The target is an excisionase family DNA binding protein from Microbacterium, possibly a single domain of it.

Target sequence: MTRTAIGEVLPDILFVPEVAERLRRSVDSVRWLINTKQLKAAKLGGRVCVRSSDLEKFIEDAFAEAS

Starting nanobody (VHH), numbered sequentially along its chain: QLQLQESGPGLVKPSETLSLTCTVSGGFDSDGITLYGWIRQPPGKGLEWIGHIIEGFSPRYNPSLENRVTISVDTSKNQFSLKLSSVTAADTAVYYCARGELNLQTKELRSYRGQGTLVTVSS

Predicted starting complex, target first:
């Protein structure tokens, strides 16, 4: 569990619905990002999941590209 | 219209902690992901990144400062802050707060920066 700077507890692993909420995007959009290798993902017990550190890097890279 | 304003003491003694607050006003709900940041410009030098927080994630800091710097966000007050401990004359600079709002769908970034506040480290 990683604590954010605003006190919110960020799980070390997020499943697709949680990723979608965090990115403010649809579940289908998140699946597309994973399928196109834009967002790194893995499987845990047969479910698709994303490490919070990989999600953070994805967002950091997006800010860098937009700037 | 969203605006950022730095506040805090303009004079800090060596070895003490520099403390600044950025107040965000005139804003409304963003449909993007928010970044809160601090940058500074020492006299006669370029801009130096201090650190930032992306909403929902842990702070990231300039490695040269990371053992002395803390950035925090209080969304209930529309404020975020900088603390820099154990200051020396080298920390004299104009300090700016910054906010980025990124829409991942459109890739549009809206950037805001305060007007800056001079902090002088002097006995």
């Amino acid at each position: 569990m990683t604590r954010t700077a605003i006190g919110e507890v960020l799980p070390d692993i997020l499943f697709v619905p949680e990723v979608a909420e965090r990115l403010r995007r649809s579940v289908d959009s998140v699946r597309w990002l994973i399928n196109t290798k834009q967002l790194k993902a893995a499987k845990l017990g047969g479910r698709v999941c994303v490490r919070s550190s990989d999600l953070e890097k994805f967002i950091e890279d997006a800010f860098a590209e937009a700037s | 219209q969203l605006q950022l304003q730095e506040s805090g003491p303009g004079l800090v003694k060596p070895s003490e902690t520099l403390s600044l607050t950025c107040t965000v006003s005139g804003g409304f709900d963003s449909d993007g992901i928010t970044l809160y940041g601090w940058i500074r410009q020492p006299p006669g030098k370029g801009l130096e990144w201090i650190g930032h927080i992306i909403e929902g994630f842990s702070p990231r800091y300039n490695p040269s400062l990371e053992n002395r710097v803390t950035i925090s966000v209080d969304t209930s007050k529309n404020q975020f802050s900088l603390k820099l401990s154990s200051v020396t004359a080298a920390d004299t600079a104009v300090y700016y707060c910054a906010r980025g709002e990124l829409n991942l769908q459109t890739k549009e970034l809206r950037s805001y920066r305060g007007q800056g506040t001079l902090v002088t480290v002097s006995s």

All structures and effects on binding described here are computed predictions, not measurements.

## Mutant 1: G32F

In the G32F variant, the predicted interaction with the target is stronger than in the starting design, the first reference. G32, in the binder's CDR1, makes a backbone hydrogen bond to target R24, whereas phenylalanine only grazes that residue. Binder I33 and I54 also lose their packing against target F63, and binder L104 loses a backbone hydrogen bond to target R25. These losses do not explain the gain. The mutant becomes the reference.

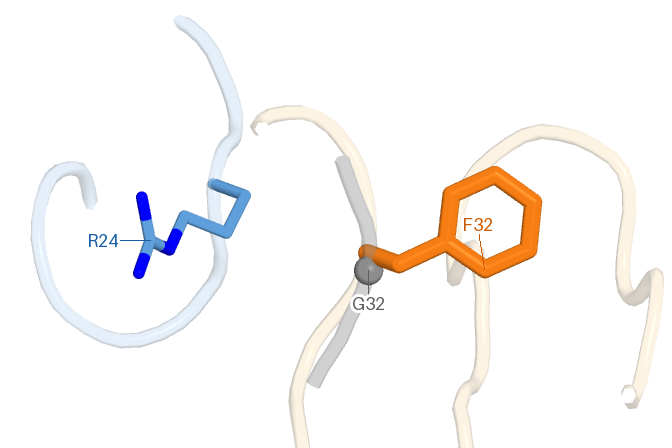
G32F beside target R24, with the old side chain in gray, the new one in orange and the target residue in blue. Here and below, any dashes link polar atoms that lie close in one sampled model; the text goes by what most predictions agree on, which may be fewer bonds.

## Mutant 2: D31S

With D31S, the complex is predicted to form more readily. The change replaces a negative charge in CDR1 with a small, neutral hydroxyl side chain, and both residues merely brush target R24. In CDR2, binder P59 picks up packing against target A5, so the benefit may be indirect. D31S joins G32F in the reference.

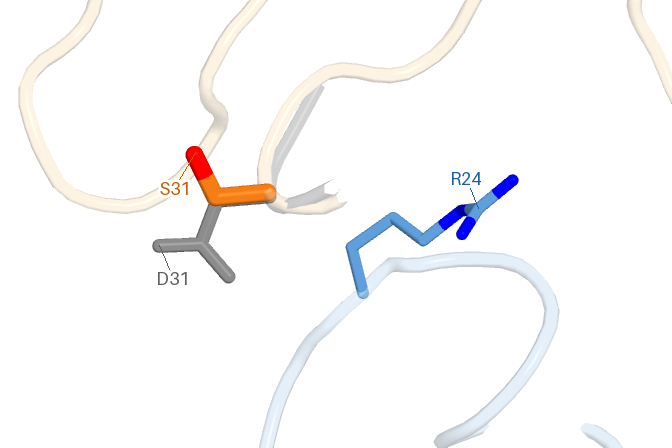
D31S shown with target R24.

## Mutant 3: L104K

Given L104K, binding is expected to be greatly diminished. In the reference, this CDR3 leucine rests against target L23 and F58. With lysine, the binder cannot be placed on the target with confidence, so no new contacts can be assigned. A charged side chain is probably a poor replacement for leucine on this hydrophobic patch. L104 stays.

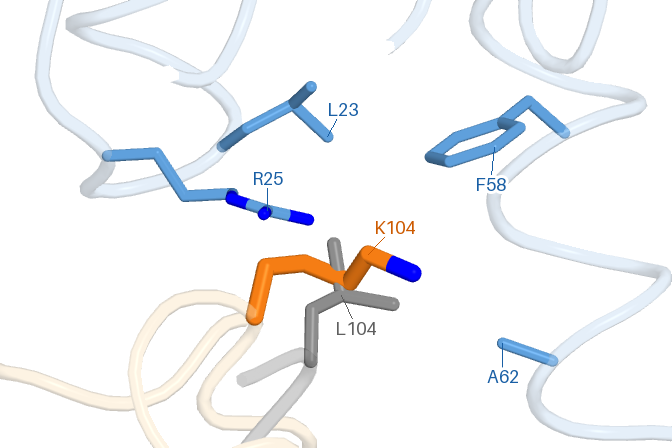
L104K among target L23, R25, F58 and A62.

## Mutant 4: F57N

With F57N in place, the modelled binder plausibly binds the target better. In CDR2, F57 lies against target R22, L55, E56 and I59. Asparagine keeps the packing on target E56 and forms hydrogen bonds to that residue's backbone and to target R22. Nearby, binder S58 gains a backbone hydrogen bond to target E56, and binder H52 and I54 gain packing on target E60 and F63, respectively. In exchange, binder I33 loses contact with target I59, and binder L104 with target F58.

A small amide that can both donate and accept hydrogen bonds seems to suit these charged surroundings better than an aromatic ring does. The reference now carries D31S/G32F/F57N.

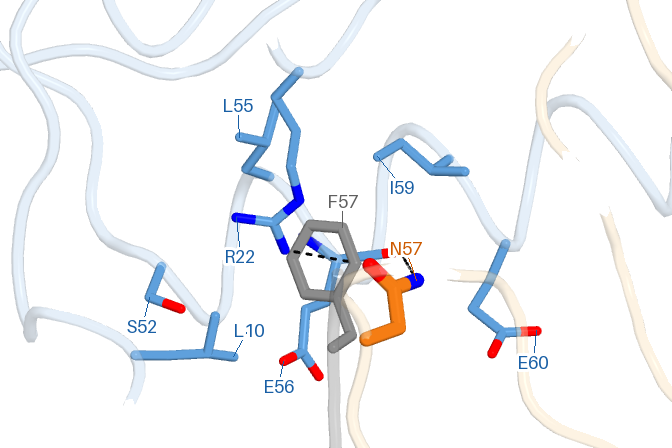
F57N with surrounding target residues, including R22, L55, E56 and I59.

## Mutant 5: N57I

Predicted binding with N57I worsens sharply. Isoleucine packs against target E56, I59 and E60, but its side chain cannot reproduce the asparagine's hydrogen bonds to target R22 and the E56 backbone. Binder H52 also loses both its hydrogen bond and its packing with target E60. Nonpolar contact here apparently fails to repay the loss of the polar network, and N57 is retained.

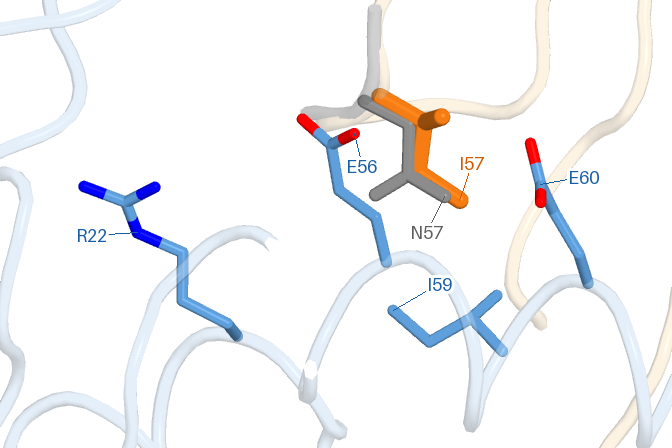
N57I next to target R22, E56, I59 and E60.

## Mutant 6: L102P

The L102P variant's predicted affinity probably sinks far below that of the reference. L102, in CDR3, sits against A62 and F63 on a target helix, while the proline variant yields no reliable binding arrangement. Proline has less reach than leucine and restricts the backbone, so it may both remove packing and distort the loop. The change is dropped.

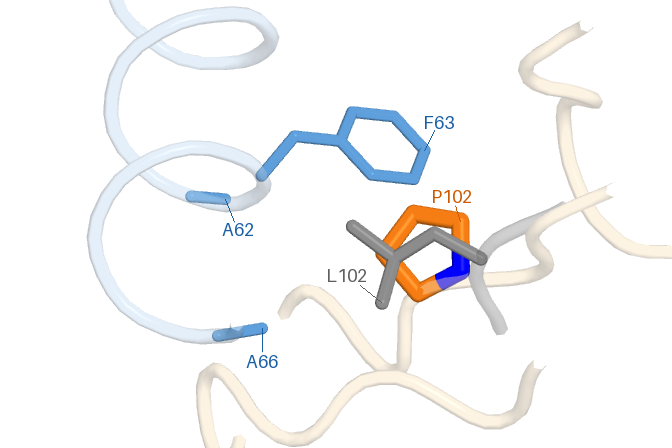
L102P with target A62, F63 and A66.

## Mutant 7: I53D

In the I53D variant, the computed interaction with the target is greatly weakened. I53, in CDR2, contacts target A5 in a loop near the start of that chain. With aspartate, the position of the binder on the target is uncertain. A likely reason is that a carboxylate gives up favorable contact with water and finds no polar partner in an alanine methyl group. The reference keeps I53.

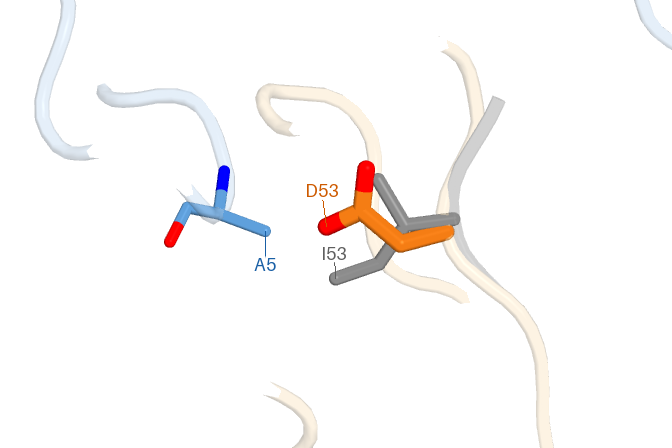
I53D near target A5, with the variant laid onto the pose of the reference.

## Mutant 8: L104Y

With L104Y, the complex is predicted to form much less readily. In the current reference, L104 packs against target L23. Tyrosine leaves that residue and lies against target R25, F58 and A62 instead. Taken with L104K, this suggests that the site favors a medium-sized aliphatic side chain on target L23, and that touching more residues is no substitute. Leucine is kept.

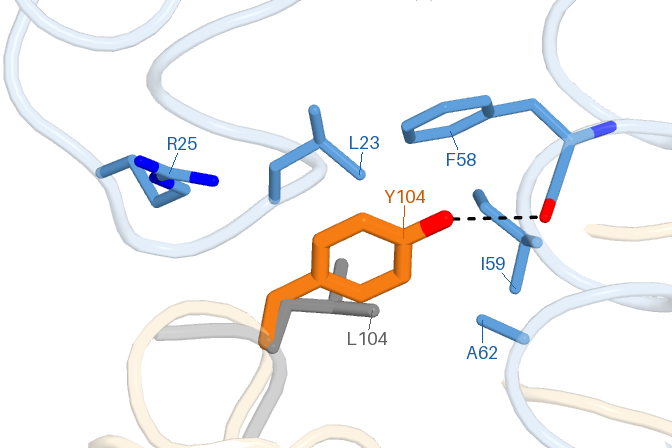
L104Y among target L23, R25, F58, I59 and A62.

## Mutant 9: I33W

Given I33W, binding is expected to be diminished. I33, in CDR1, contacts target L23, R24 and F63. Tryptophan retains these partners and extends to target R22 and I59, but binder L104 loses its hold on target L23. The large indole ring may gain its contacts at the expense of a neighboring loop that shares the same surface. I33 remains.

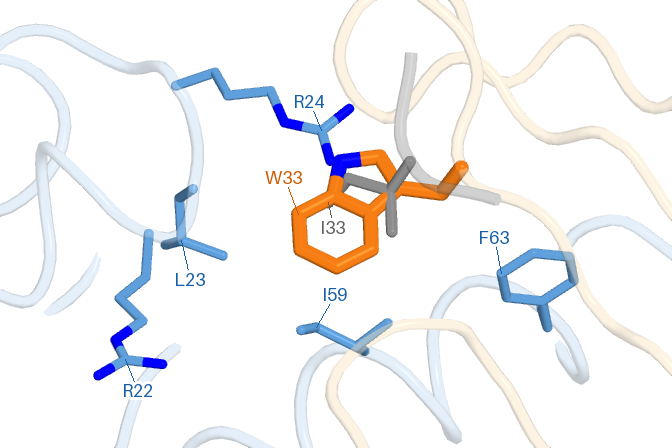
I33W with target R22, L23, R24, I59 and F63.

## Mutant 10: I54L

With I54L in place, the modelled binder plausibly binds the target far worse. At this CDR2 position, both isomers lie against target I59, E60 and F63, and binder I33 even gains contact with target I59. The contacts therefore do not account for the loss. Isoleucine branches closer to the backbone than leucine does, which may matter for the fit or for the shape of the loop. The change is not kept.

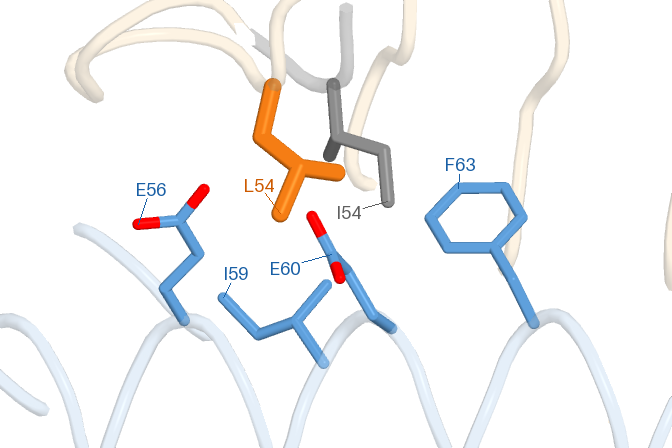
I54L against target E56, I59, E60 and F63.

## Mutant 11: I54M

Predicted binding with I54M worsens greatly. Methionine meets the same target residues as isoleucine, I59, E60 and F63, so the contacts again offer no explanation. Leucine and methionine are both hydrophobic and both lack a branch at the beta carbon, which suggests that this position depends on shape as well as hydrophobicity. I54 stays.

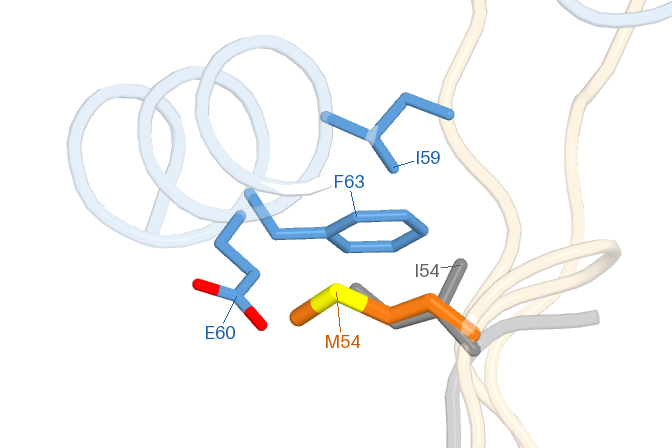
I54M against target I59, E60 and F63.

## Mutant 12: G100S

The G100S variant's predicted affinity probably stays level with that of the reference. G100, in CDR3, makes only glancing contact with target F63, whereas serine reaches far enough to pack against it. There appears to be room for a small side chain, but little reward for supplying one. The reference keeps glycine.

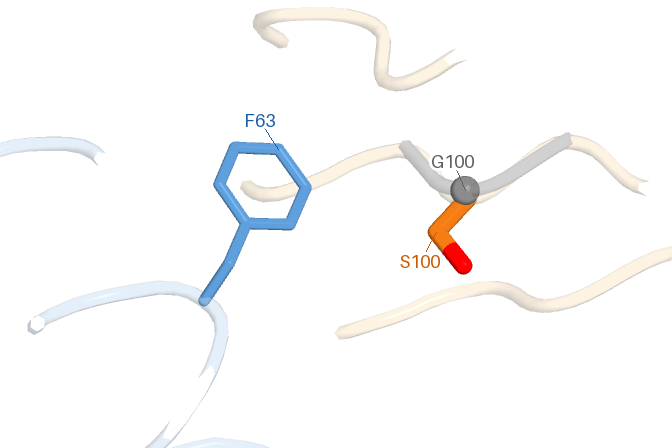
G100S beside target F63.

## Mutant 13: L35N

In the L35N variant, the predicted interaction with the target is roughly preserved. L35, in CDR1, rests on target F63, and asparagine does the same. The two side chains have similar branching but very different polarity, so hydrophobicity seems unnecessary for this particular contact. With no clear gain, the change is not carried forward.

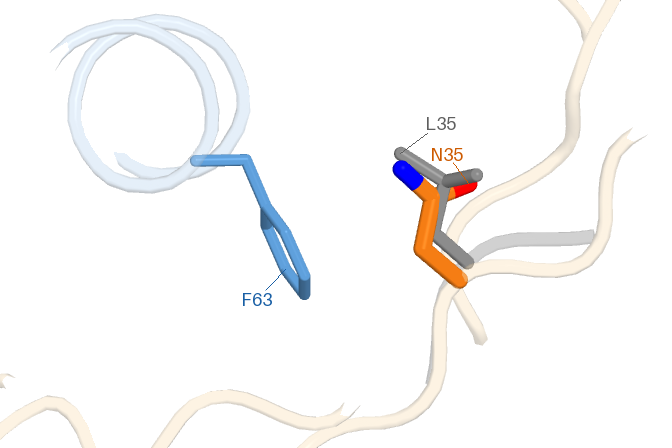
L35N beside target F63.

## Mutant 14: R60H

With R60H, the complex is predicted to form about as readily. Binder R60, in CDR2, makes a salt bridge with target E60, which histidine replaces with a hydrogen bond and packing. Binder N57 gains a hydrogen bond to the same glutamate, while binder H52 loses its packing there. The new polar contacts may compensate for the missing charge pair. R60 stays in the reference.

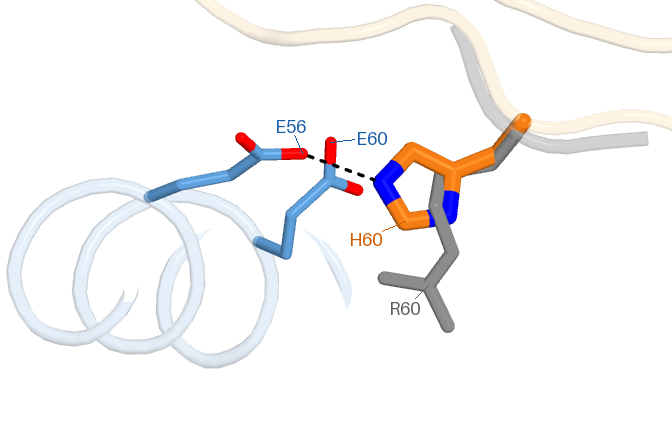
Binder change R60H with target E56 and E60.

## Mutant 15: L102W

Given L102W, binding is expected to be greatly diminished. Like leucine, tryptophan sits on target A62 and F63, but the surrounding contacts rearrange. Binder L104 gains packing on target R25 and F58, while binder L109 loses its packing on target S67, as does binder H52 on target E60. The bulky ring may fit only by disturbing its neighbors. L102 is retained.

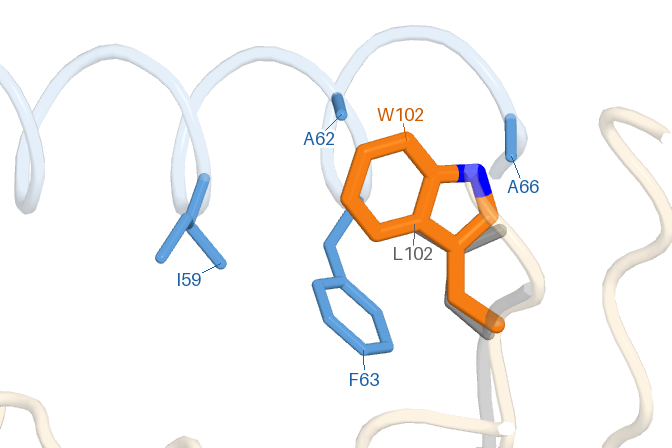
L102W among target I59, A62, F63 and A66.

## Mutant 16: S58M

With S58M in place, the modelled binder plausibly binds the target much worse. S58, in CDR2, hydrogen bonds to target E56 through both its backbone and its side chain. Methionine trades these bonds for packing on target E56 and I59. Binder H52 also loses its hydrogen bond and packing with target E60, and binder G56 loses its backbone hydrogen bond to target R22. The small serine probably helps organize the polar contacts of the whole loop, and it is kept.

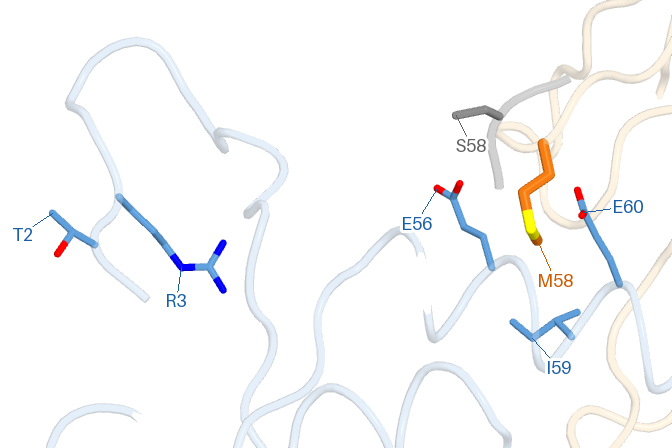
S58M with target T2, R3, E56, I59 and E60.

## Mutant 17: I53F

Predicted binding with I53F worsens sharply. Where isoleucine contacts target A5, phenylalanine lies on target I6, and the binder shifts on the target. Binder T75 gains contact with target I6 and binder I33 with target I59, but binder S58 loses its side-chain hydrogen bond to target E56. Together with I53D, this suggests a need for a side chain that is both nonpolar and compact. I53 remains.

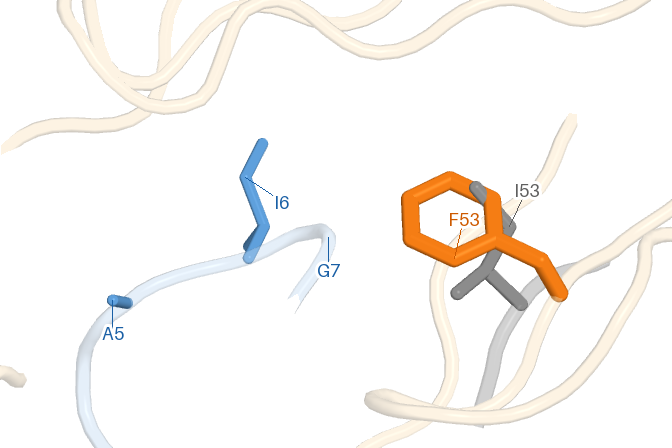
I53F alongside target A5, I6 and G7.

## Mutant 18: L102F

The L102F variant's predicted affinity probably sinks below that of the reference. Phenylalanine keeps the leucine's contacts with target A62 and F63 and adds target A66, so lost contact does not explain the decline. The penalty is smaller than for proline or tryptophan, consistent with a site that prefers the size and flexibility of leucine. The change is dropped.

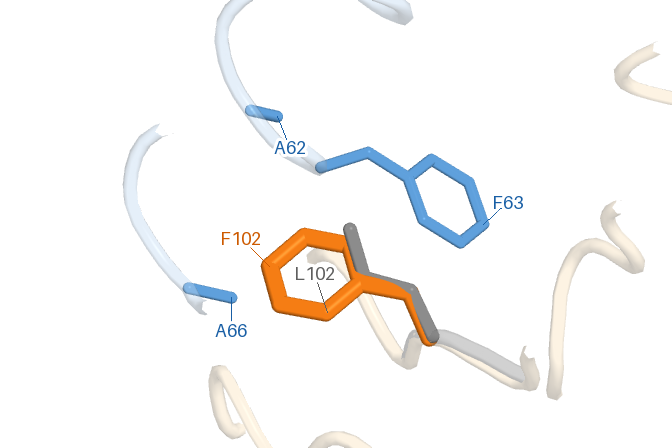
L102F with target A62, F63 and A66.

## Mutant 19: N57Y

In the N57Y variant, the computed interaction with the target is greatly weakened. Tyrosine lies against target L10, E56 and I59 without making the asparagine's hydrogen bonds. Binder G56 also loses its backbone bond to target R22, and binder S58 its bonds to target E56. Phenylalanine, isoleucine and tyrosine all fare worse than asparagine here, which points to a need for a short polar side chain. N57 stays.

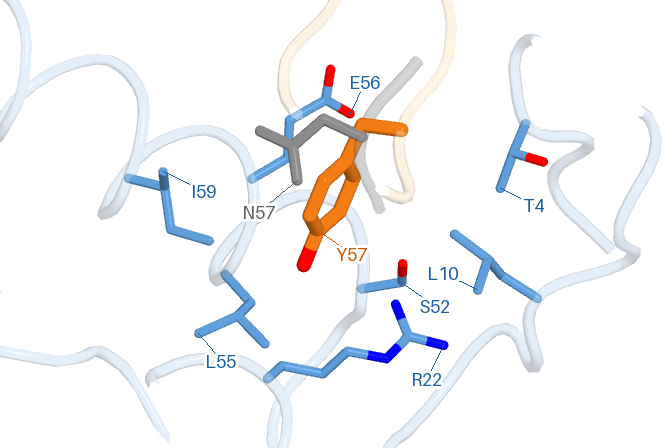
N57Y with surrounding target residues, including L10, R22, E56 and I59.

## The resulting design

The best design of the series carries D31S/G32F/F57N. It is predicted to bind far better than the starting nanobody, and its interface is modelled with confidence.

Final sequence: QLQLQESGPGLVKPSETLSLTCTVSGGFDSSFITLYGWIRQPPGKGLEWIGHIIEGNSPRYNPSLENRVTISVDTSKNQFSLKLSSVTAADTAVYYCARGELNLQTKELRSYRGQGTLVTVSS

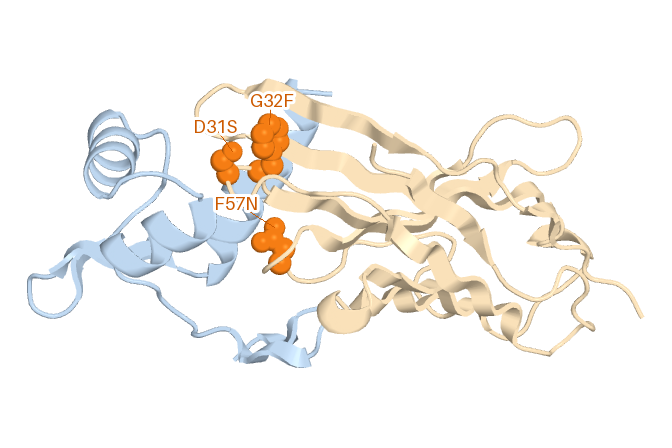
The whole final complex, with the target in pale blue, the binder in pale orange and the side chains changed by D31S/G32F/F57N as orange spheres.

## What this target wants from a binder

The predictions favor medium-sized aliphatic side chains on the target's hydrophobic surfaces. Binder I33, I54, L102 and L104 cover the patch formed by target L23, I59, A62 and F63, while binder I53 meets target A5. Every replacement tried at these positions lowers predicted binding, whether aromatic, charged or proline, and at position 54 even leucine and methionine are strongly disfavored.

Around target R22, E56 and E60, the predictions favor a hydrogen-bonded CDR2, with short polar side chains at binder N57 and S58 supported by H52, G56 and R60. Larger or more hydrophobic residues at binder positions 57 and 58 are best avoided, since they trade this network for packing. Binder S30 and E55 also engage target R24, binder V73 meets target I6, and binder L109 lies on target F63, A66 and S67, although none of these positions is varied here.

In CDR1, the predictions prefer S31 and F32, for reasons the contacts leave unclear. They tolerate L35N, R60H and G100S individually, without clear benefit. Across the interface, they favor side chains that match the local shape and polarity over those that simply reach more of the target.